Substitutions in a minibinder against a sterol-binding domain protein

The binder covers a largely hydrophobic surface of a sterol-binding domain protein from Herpetosiphonaceae, where helices rich in methionine and leucine lie beside several strands. The 66-residue binder has two helices, and the first makes most of the contacts. All structures and outcomes here come from computer prediction, and none has been measured by experiment.

The target sequence is: MADLSTITVSDYIATALPEQLASQSGGLEDATYAIQYLVDGTAYAVSYSAGRGEVVNGTVENPLLTVTLDEPTWRGVITEETASADALVSPAKMSASRMEKLQNLKGKFNLELTKADGSVAYSTTTFNGVDTPEVTLMMKAEDYAKILKGELNSQMAFMTGKLKFKGDMNFLMKLGTLM

The starting binder is: MFFLFFIMRMIKEITEQMEELIEKLREMAEGEGDEEIEEEYREKMEELSEQIEQFQEFMEEDREDN

This is the structural model for those sequences.
């Protein structure tokens, strides 16, 4: 297995990602959809059909989701979780109900995690290629890590102002129905 | 999970909290008649900064759908 802490995006999509996708099977076999990834301007996608994912080098048309990350954030994702960590959209975890909801969502969700040095780890998920409505979740990276560890409750973080939203609340409520 | 699964789970939990607050406000508006409870919820909303403003905008849109 390549060392994911130092692997390039190019090597990841040529080696580790195809192996991870090959271990995923089943789920909604009659759905065809793609997830576009943009990592600091480097594009790759996963195209799902017949219950299987295939790596695409570059861009696809009409992706269900477009996920934009900077490289440090992308590296955090690939090193901390398996490819199946995107279970929301993987064929093994896709249901007809979830697919219908995803196909009917249009808009952009942003995550802004402010680090101790003041810099921001930023990611974007665009649903079905439409940039509006838009909603942004904002919090300290430290508090996000506490929620991951179970040291801070997400509802408490919201109620005490550690986790904030800006933008379209109706879109946010629709996102809440995806799980 | 760092990204989509965990983020969407957090959003689900928070939107459930928002739904609970909305329901309490609707109970107050439907004439349960306790002005002291309404003031308490109003004060709590003011403490939630920008979330209070967005929450109030959501409540107005929900009423228009009715």
């Amino acid at each position: 297995m390549a060392d994911l802490s130092t692997i390039t995006v190019s090597d990841y999509i040529a080696t580790a990602l195809p192996e991870q996708l090959a271990s995923q099977s089943g789920g909604l076999e009659d759905a065809t959809y793609a997830i576009q990834y943009l990592v600091d301007g480097t594009a790759y996608a996963v195209s799902y059909s017949a219950g299987r994912g295939e790596v695409v080098n570059g861009t696809v048309e009409n992706p269900l989701l477009t996920v934009t990350l900077d490289e440090p954030t992308w590296r955090g994702v690939i090193t901390e979780e398996t490819a199946s960590a995107d279970a929301l959209v993987s064929p093994a975890k896709m249901s007809a109900s979830r697919m219908e909801k995803l196909q009917n969502l249009k808009g952009k969700f942003n995550l802004e995690l402010t680090k101790a040095d003041g810099s921001v780890a930023y990611s974007t998920t665009t649903f079905n290629g439409v940039d509006t409505p838009e909603v942004t979740l904002m919090m300290k990276a430290e508090d996000y890590a506490k929620i991951l560890k179970g040291e801070l409750n997400s509802q408490m973080a919201f109620m005490t102002g550690k986790l904030k939203f800006k933008g379209d609340m109706n879109f946010l409520m629709k996102l809440g129905t995806l799980m | 999970m760092f990204f989509l699964f965990f983020i969407m789970r957090m959003i689900k939990e928070i939107t459930e909290q928002m739904e609970e607050l909305i329901e309490k406000l609707r109970e107050m508006a439907e004439g349960e008649g306790d002005e002291e409870i309404e003031e308490e919820y109003r004060e709590k909303m003011e403490e939630l900064s920008e979330q209070i403003e967005q929450f109030q905008e959501f409540m107005e849109e929900d009423r228009e759908d009715n």

The first mutant changes threonine 15 to tyrosine and glutamate 61 to glutamine. Thr15, in the first helix, rests against the target's Leu172 and Met173, while Glu61, in the second, has no lasting contact. The bottom line is poorer predicted binding. The mutant cannot be placed reliably on the target. A ring may crowd the threonine's site, but the two effects cannot be separated.

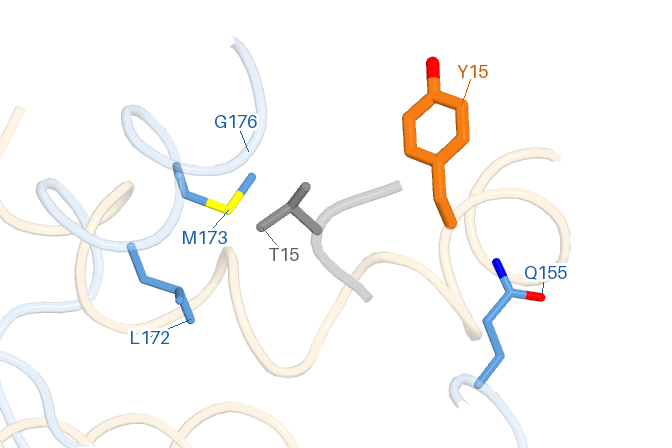
Threonine 15 to tyrosine, overlaid on the earlier pose near target Leu172 and Met173, with the old side chain gray, the new one orange and target residues blue. Dashes in these pictures mark polar contacts in a single prediction; the text counts only contacts that most of the models share.

Another mutant changes only threonine 15 to phenylalanine, at the same site beside target Leu172 and Met173. In short, binding is likely worse. Again no dependable pose emerges, which suggests that a large ring suits this spot poorly even though its neighbors are hydrophobic.

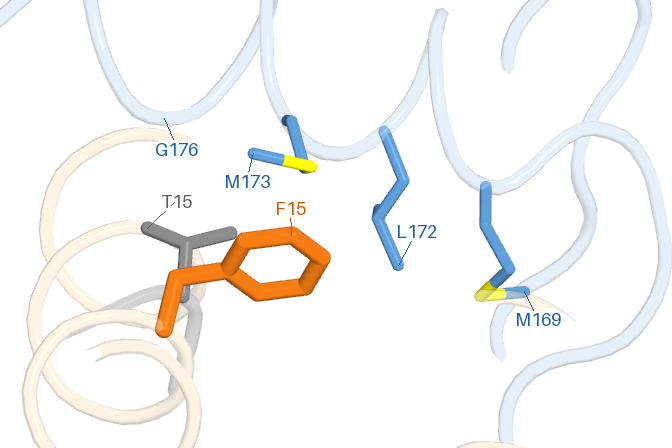
Threonine 15 to phenylalanine, near target Met169, Leu172, Met173 and Gly176.

Next comes phenylalanine 5 to glycine, removing a ring at the start of the first helix that lies against target Met179. This binder is predicted to hold the target more tightly, and it becomes the best design so far. The backbones of Gly5 and Leu4 now hydrogen-bond to target Asp86, and Leu4 reaches target Leu88, although Ile7 loses target Leu111 and Met10 loses target Tyr144. Removing the ring probably lets the helix settle against this loop, where an aspartate is a natural partner for the free amide groups of a first helical turn.

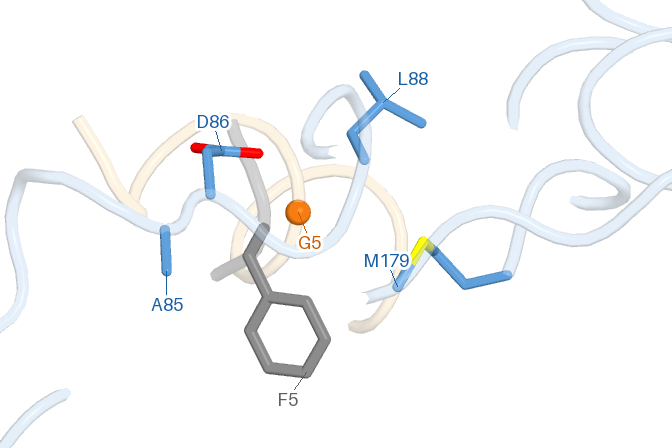
Phenylalanine 5 to glycine, with target Ala85, Asp86, Leu88 and Met179.

With Gly5 carried forward, a mutant changes leucine 4 to tyrosine and lysine 44 to glutamine. Besides its bond to Asp86, Leu4 touches the target's Leu88 and Thr125. Lys44, in the second helix, touches target Met159. The net result is weaker predicted binding. Tyr4 keeps the leucine's contacts, adds target Leu65 and Val67, and hydrogen-bonds to Thr125, while Gln44 still meets Met159. These contacts do not explain the decline.

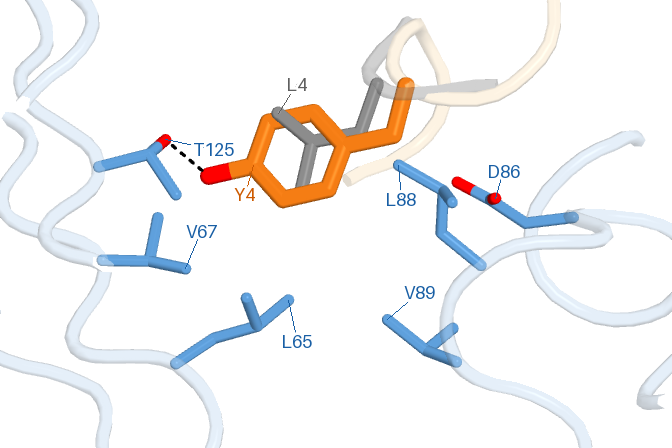
Leucine 4 to tyrosine, among target Leu65, Val67, Asp86, Leu88 and Thr125.

Threonine 15 to phenylalanine is now tried in the Gly5 design, where the threonine still touches target Leu172 and Met173. Put briefly, binding is likely worse. The ring keeps both partners, but Ile11 trades target Phe109 for Gly176, Met18 loses target Phe165, and Glu19 loses target Met173. The extra bulk seems to shift the helix, an inference that fits every aromatic tried here.

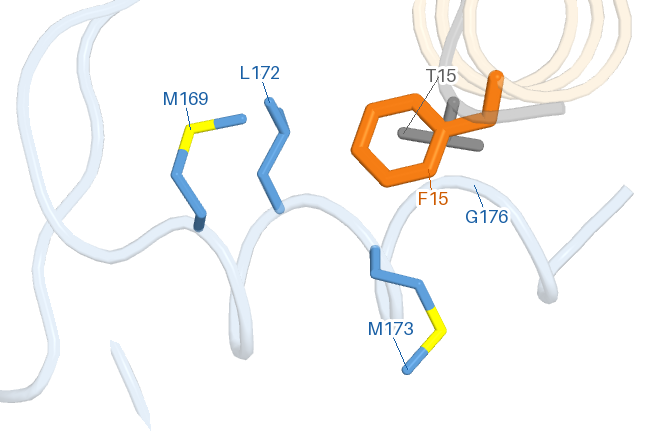
Threonine 15 to phenylalanine, beside target Leu172, Met173 and Gly176.

The next substitution is glutamate 13 to tyrosine. Glu13, in the first helix, hydrogen-bonds to target Ser154 and lies against target Gln155, to which its backbone also bonds. After this change, the binder is expected to bind far less tightly. No trustworthy pose is found. This polar patch may accommodate a flexible, charged side chain more easily than a rigid ring.

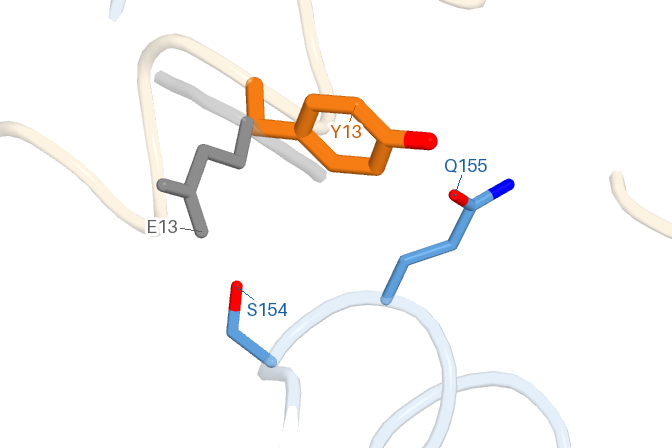
Glutamate 13 to tyrosine, with target Ser154 and Gln155.

Methionine 28 to leucine alters a residue late in the first helix that has no persistent contact with the target. Overall, predicted binding is essentially unaffected, and Met28 is retained. The leucine also stays clear of the target, as might be expected of a conservative exchange outside the interface.

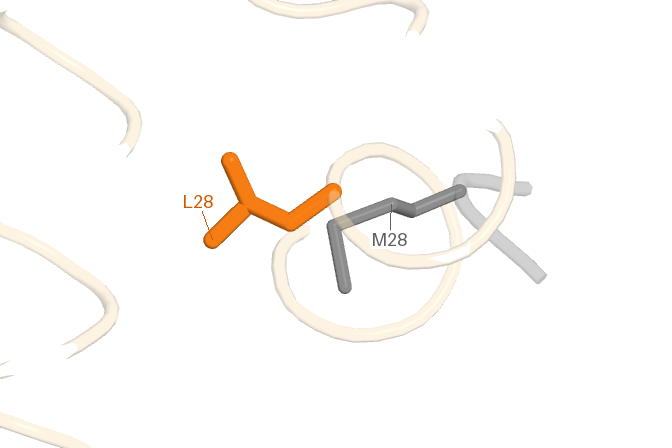
Methionine 28 to leucine, with no target residue near enough to be drawn.

A further mutant pairs leucine 4 to lysine with glutamate 50 to histidine. Leu4 sits against the target's Leu88 and Thr125 and bonds through its backbone to Asp86, whereas Glu50, in the second helix, has no regular partner on the target. The short answer is that binding is likely much worse. The complex has no reliable pose. Putting a charge into the leucine's hydrophobic site is a plausible cause, though the histidine may contribute.

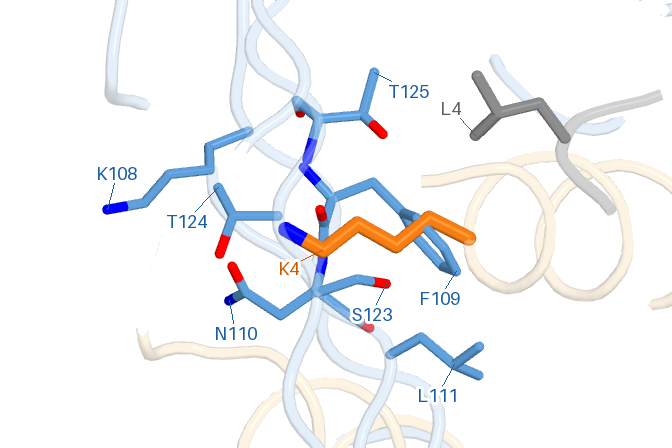
Leucine 4 to lysine, overlaid on the earlier pose near target Phe109, Leu111, Ser123 and Thr125.

Methionine 8 to phenylalanine changes a first-helix residue nestled among the target's Leu88, Phe109, Leu175 and Leu178. This binder should, by prediction, bind about as tightly as the best design so far, so Met8 stays. The ring exchanges Leu178 for target Phe127. Elsewhere, Met10 gains target Leu163 and Leu4 loses target Thr125. The pocket apparently has room for either hydrophobic side chain.

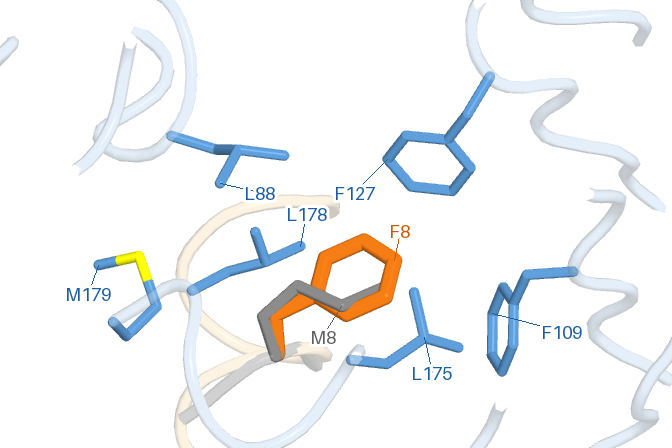
Methionine 8 to phenylalanine, among target Leu88, Phe109, Phe127, Leu175 and Leu178.

The following mutant combines arginine 9 to tyrosine with leucine 21 to isoleucine, both in the first helix. Arg9 only grazes target Met179, and Leu21 has no consistent contact in this design. The upshot is improved predicted binding, and both substitutions are carried forward. Tyr9 still just brushes Met179, but Ile21 rests on target Met159. Meanwhile Ile7 loses target Tyr144 and Leu48 loses target Phe158. The branched isoleucine may fit the methionine better, although neither substitution is tested alone.

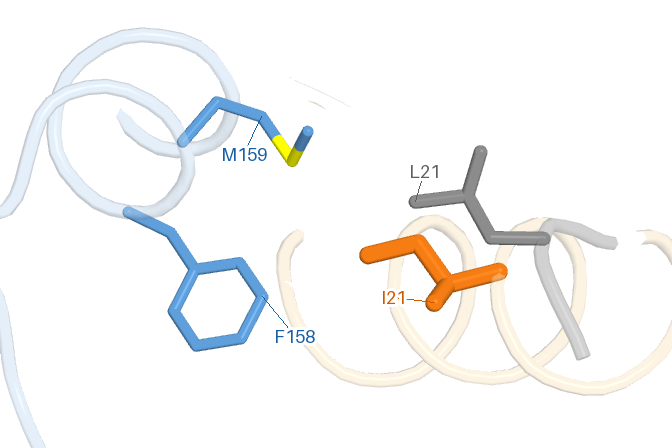
Leucine 21 to isoleucine, beside target Phe158 and Met159.

Phenylalanine 2 to aspartate is then combined with methionine 8 to phenylalanine. Phe2, in the binder's opening loop, lies against target Asp86, and Met8 occupies its hydrophobic pocket, now also touching target Met179. In brief, binding is likely far worse. The mutant has no convincing pose. Since Phe8 is tolerated in the previous background, suspicion falls on Asp2, whose negative charge could repel Asp86.

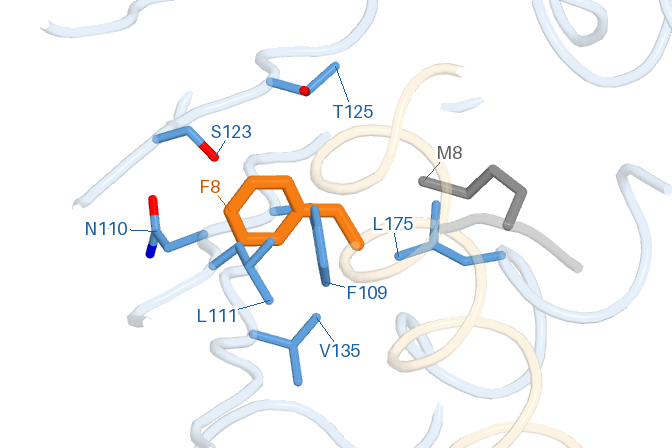
Methionine 8 to phenylalanine, overlaid on the earlier pose near target Phe109, Leu111, Thr125 and Leu175.

Another pair is glutamine 17 to asparagine and lysine 44 to arginine. Gln17, in the first helix, touches the target's Gln155, Phe158 and Met159. Lys44 touches Phe158 and Met159 and hydrogen-bonds to the Phe158 backbone. With these changes, the binder is predicted to bind much more tightly, and it becomes the best design so far.

Asn17 keeps only Gln155, while Arg44 bonds to the backbones of target Phe158 and Leu163 and lies against Met159 and Gly161. Lys12 gains a bond to the target's Met179 backbone, Phe3 reaches target Leu111, and Ile21 reaches Gln155. Glu13 loses its bond to target Ser154, so that bond appears dispensable, and Met18 and Glu19 lose target Phe165 and Met173, respectively. Arginine's broad guanidinium group can bridge backbone carbonyls, and the shorter asparagine may make room for it, but the credit belongs to the pair.

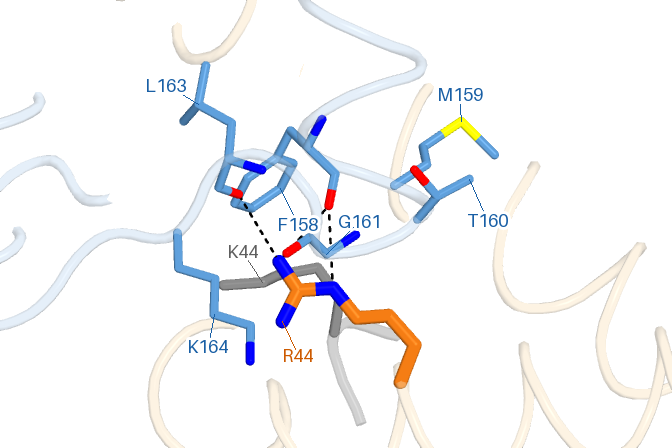
Lysine 44 to arginine, with the old binder overlaid on the new pose near target Phe158, Met159, Gly161 and Leu163.

From this design, a mutant changes methionine 1 to tyrosine and lysine 24 to methionine. Met1 makes glancing contact with target Ala87, and Lys24, in the first helix, rests on target Met159. The overall result is far poorer predicted binding. No reliable pose is obtained, and the modest original contacts do not reveal which substitution is responsible.

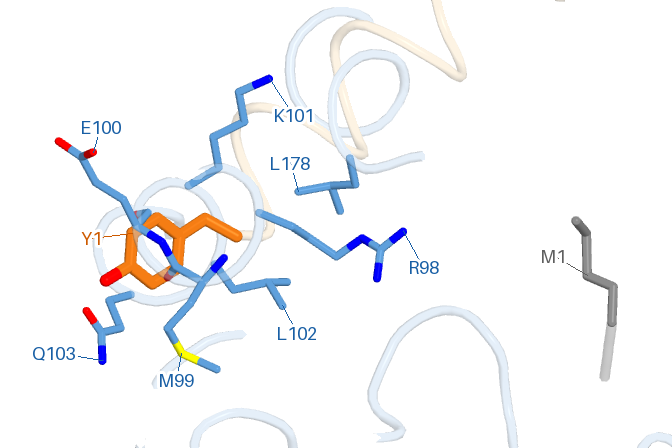
Methionine 1 to tyrosine, overlaid on the earlier pose near target Arg98, Met99, Leu102 and Leu178.

Lysine 12 to arginine alters a first-helix residue that touches the target's Gly176 and Met179 and bonds to the Met179 backbone. In a word, binding is likely unchanged, and Lys12 remains. Arginine reproduces those contacts, while Ile7 gains target Leu111 and Tyr144 and Leu4 loses its packing against target Asp86. Either long, positive side chain seems able to serve here.

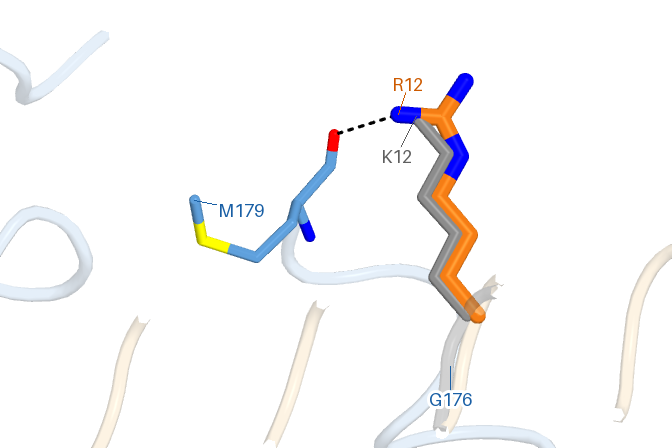
Lysine 12 to arginine, with target Gly176 and Met179.

Phenylalanine 2 to tyrosine comes together with phenylalanine 3 to asparagine. Phe2 touches the target's Val77 and Asp86, and Phe3, which begins the first helix, touches its Leu69, Val77 and Leu111. This binder is expected to bind about as tightly as the best design so far, and the pair is not kept. Tyr2 moves against target Val67, Leu69, Leu111 and Ser123 and hydrogen-bonds to Thr125, while Asn3 only skims target Asp86 and Tyr144. The backbone of Met1 also bonds to Tyr144. Tyr2 appears to take over much of Phe3's site, which may offset the lost ring.

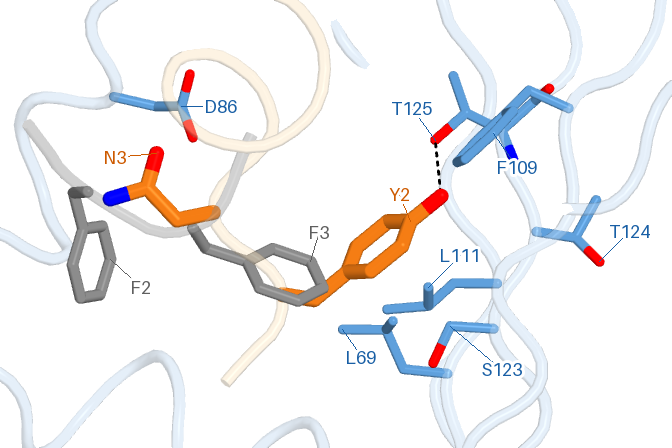
Phenylalanine 2 to tyrosine and phenylalanine 3 to asparagine, with the old binder overlaid on the new pose near target Leu69, Asp86, Leu111 and Thr125.

The best design overall carries Gly5, Tyr9, Asn17, Ile21 and Arg44. It has a confidently modelled interface and is predicted to bind far better than the starting binder.

Its sequence is: MFFLGFIMYMIKEITENMEEIIEKLREMAEGEGDEEIEEEYRERMEELSEQIEQFQEFMEEDREDN

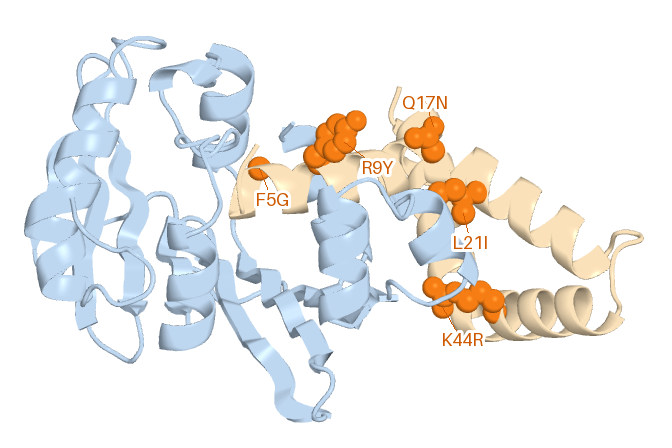
The final complex, with the target pale blue, the binder pale orange and side chains that differ from the start as orange spheres.

For this target, the predictions favor a hydrophobic face along the binder's first helix. Phe6 and Met10 cover the target's Tyr144 and Ile147, while Ile7, Met8, Ile11 and Ile14 fill the surface around its Phe109, Phe165 and Leu175. Position 8 accepts methionine or phenylalanine. Near the binder's amino terminus, the predictions favor a ring at position 2 or 3 against target Leu69 and Leu111, leucine at 4, and glycine at 5, with the backbone bonded to target Asp86. In the second helix, Phe55 and Phe58 cover target Met173.

At the edges, the predictions favor lysine or arginine at 12 and arginine at 44, each bonding to the target's backbone. Arg44 is favored together with Asn17, and Ile21 together with Tyr9. They disfavor aromatic rings at 13 and 15 and, on the weaker evidence of paired substitutions, aspartate at 2 and lysine or tyrosine at 4.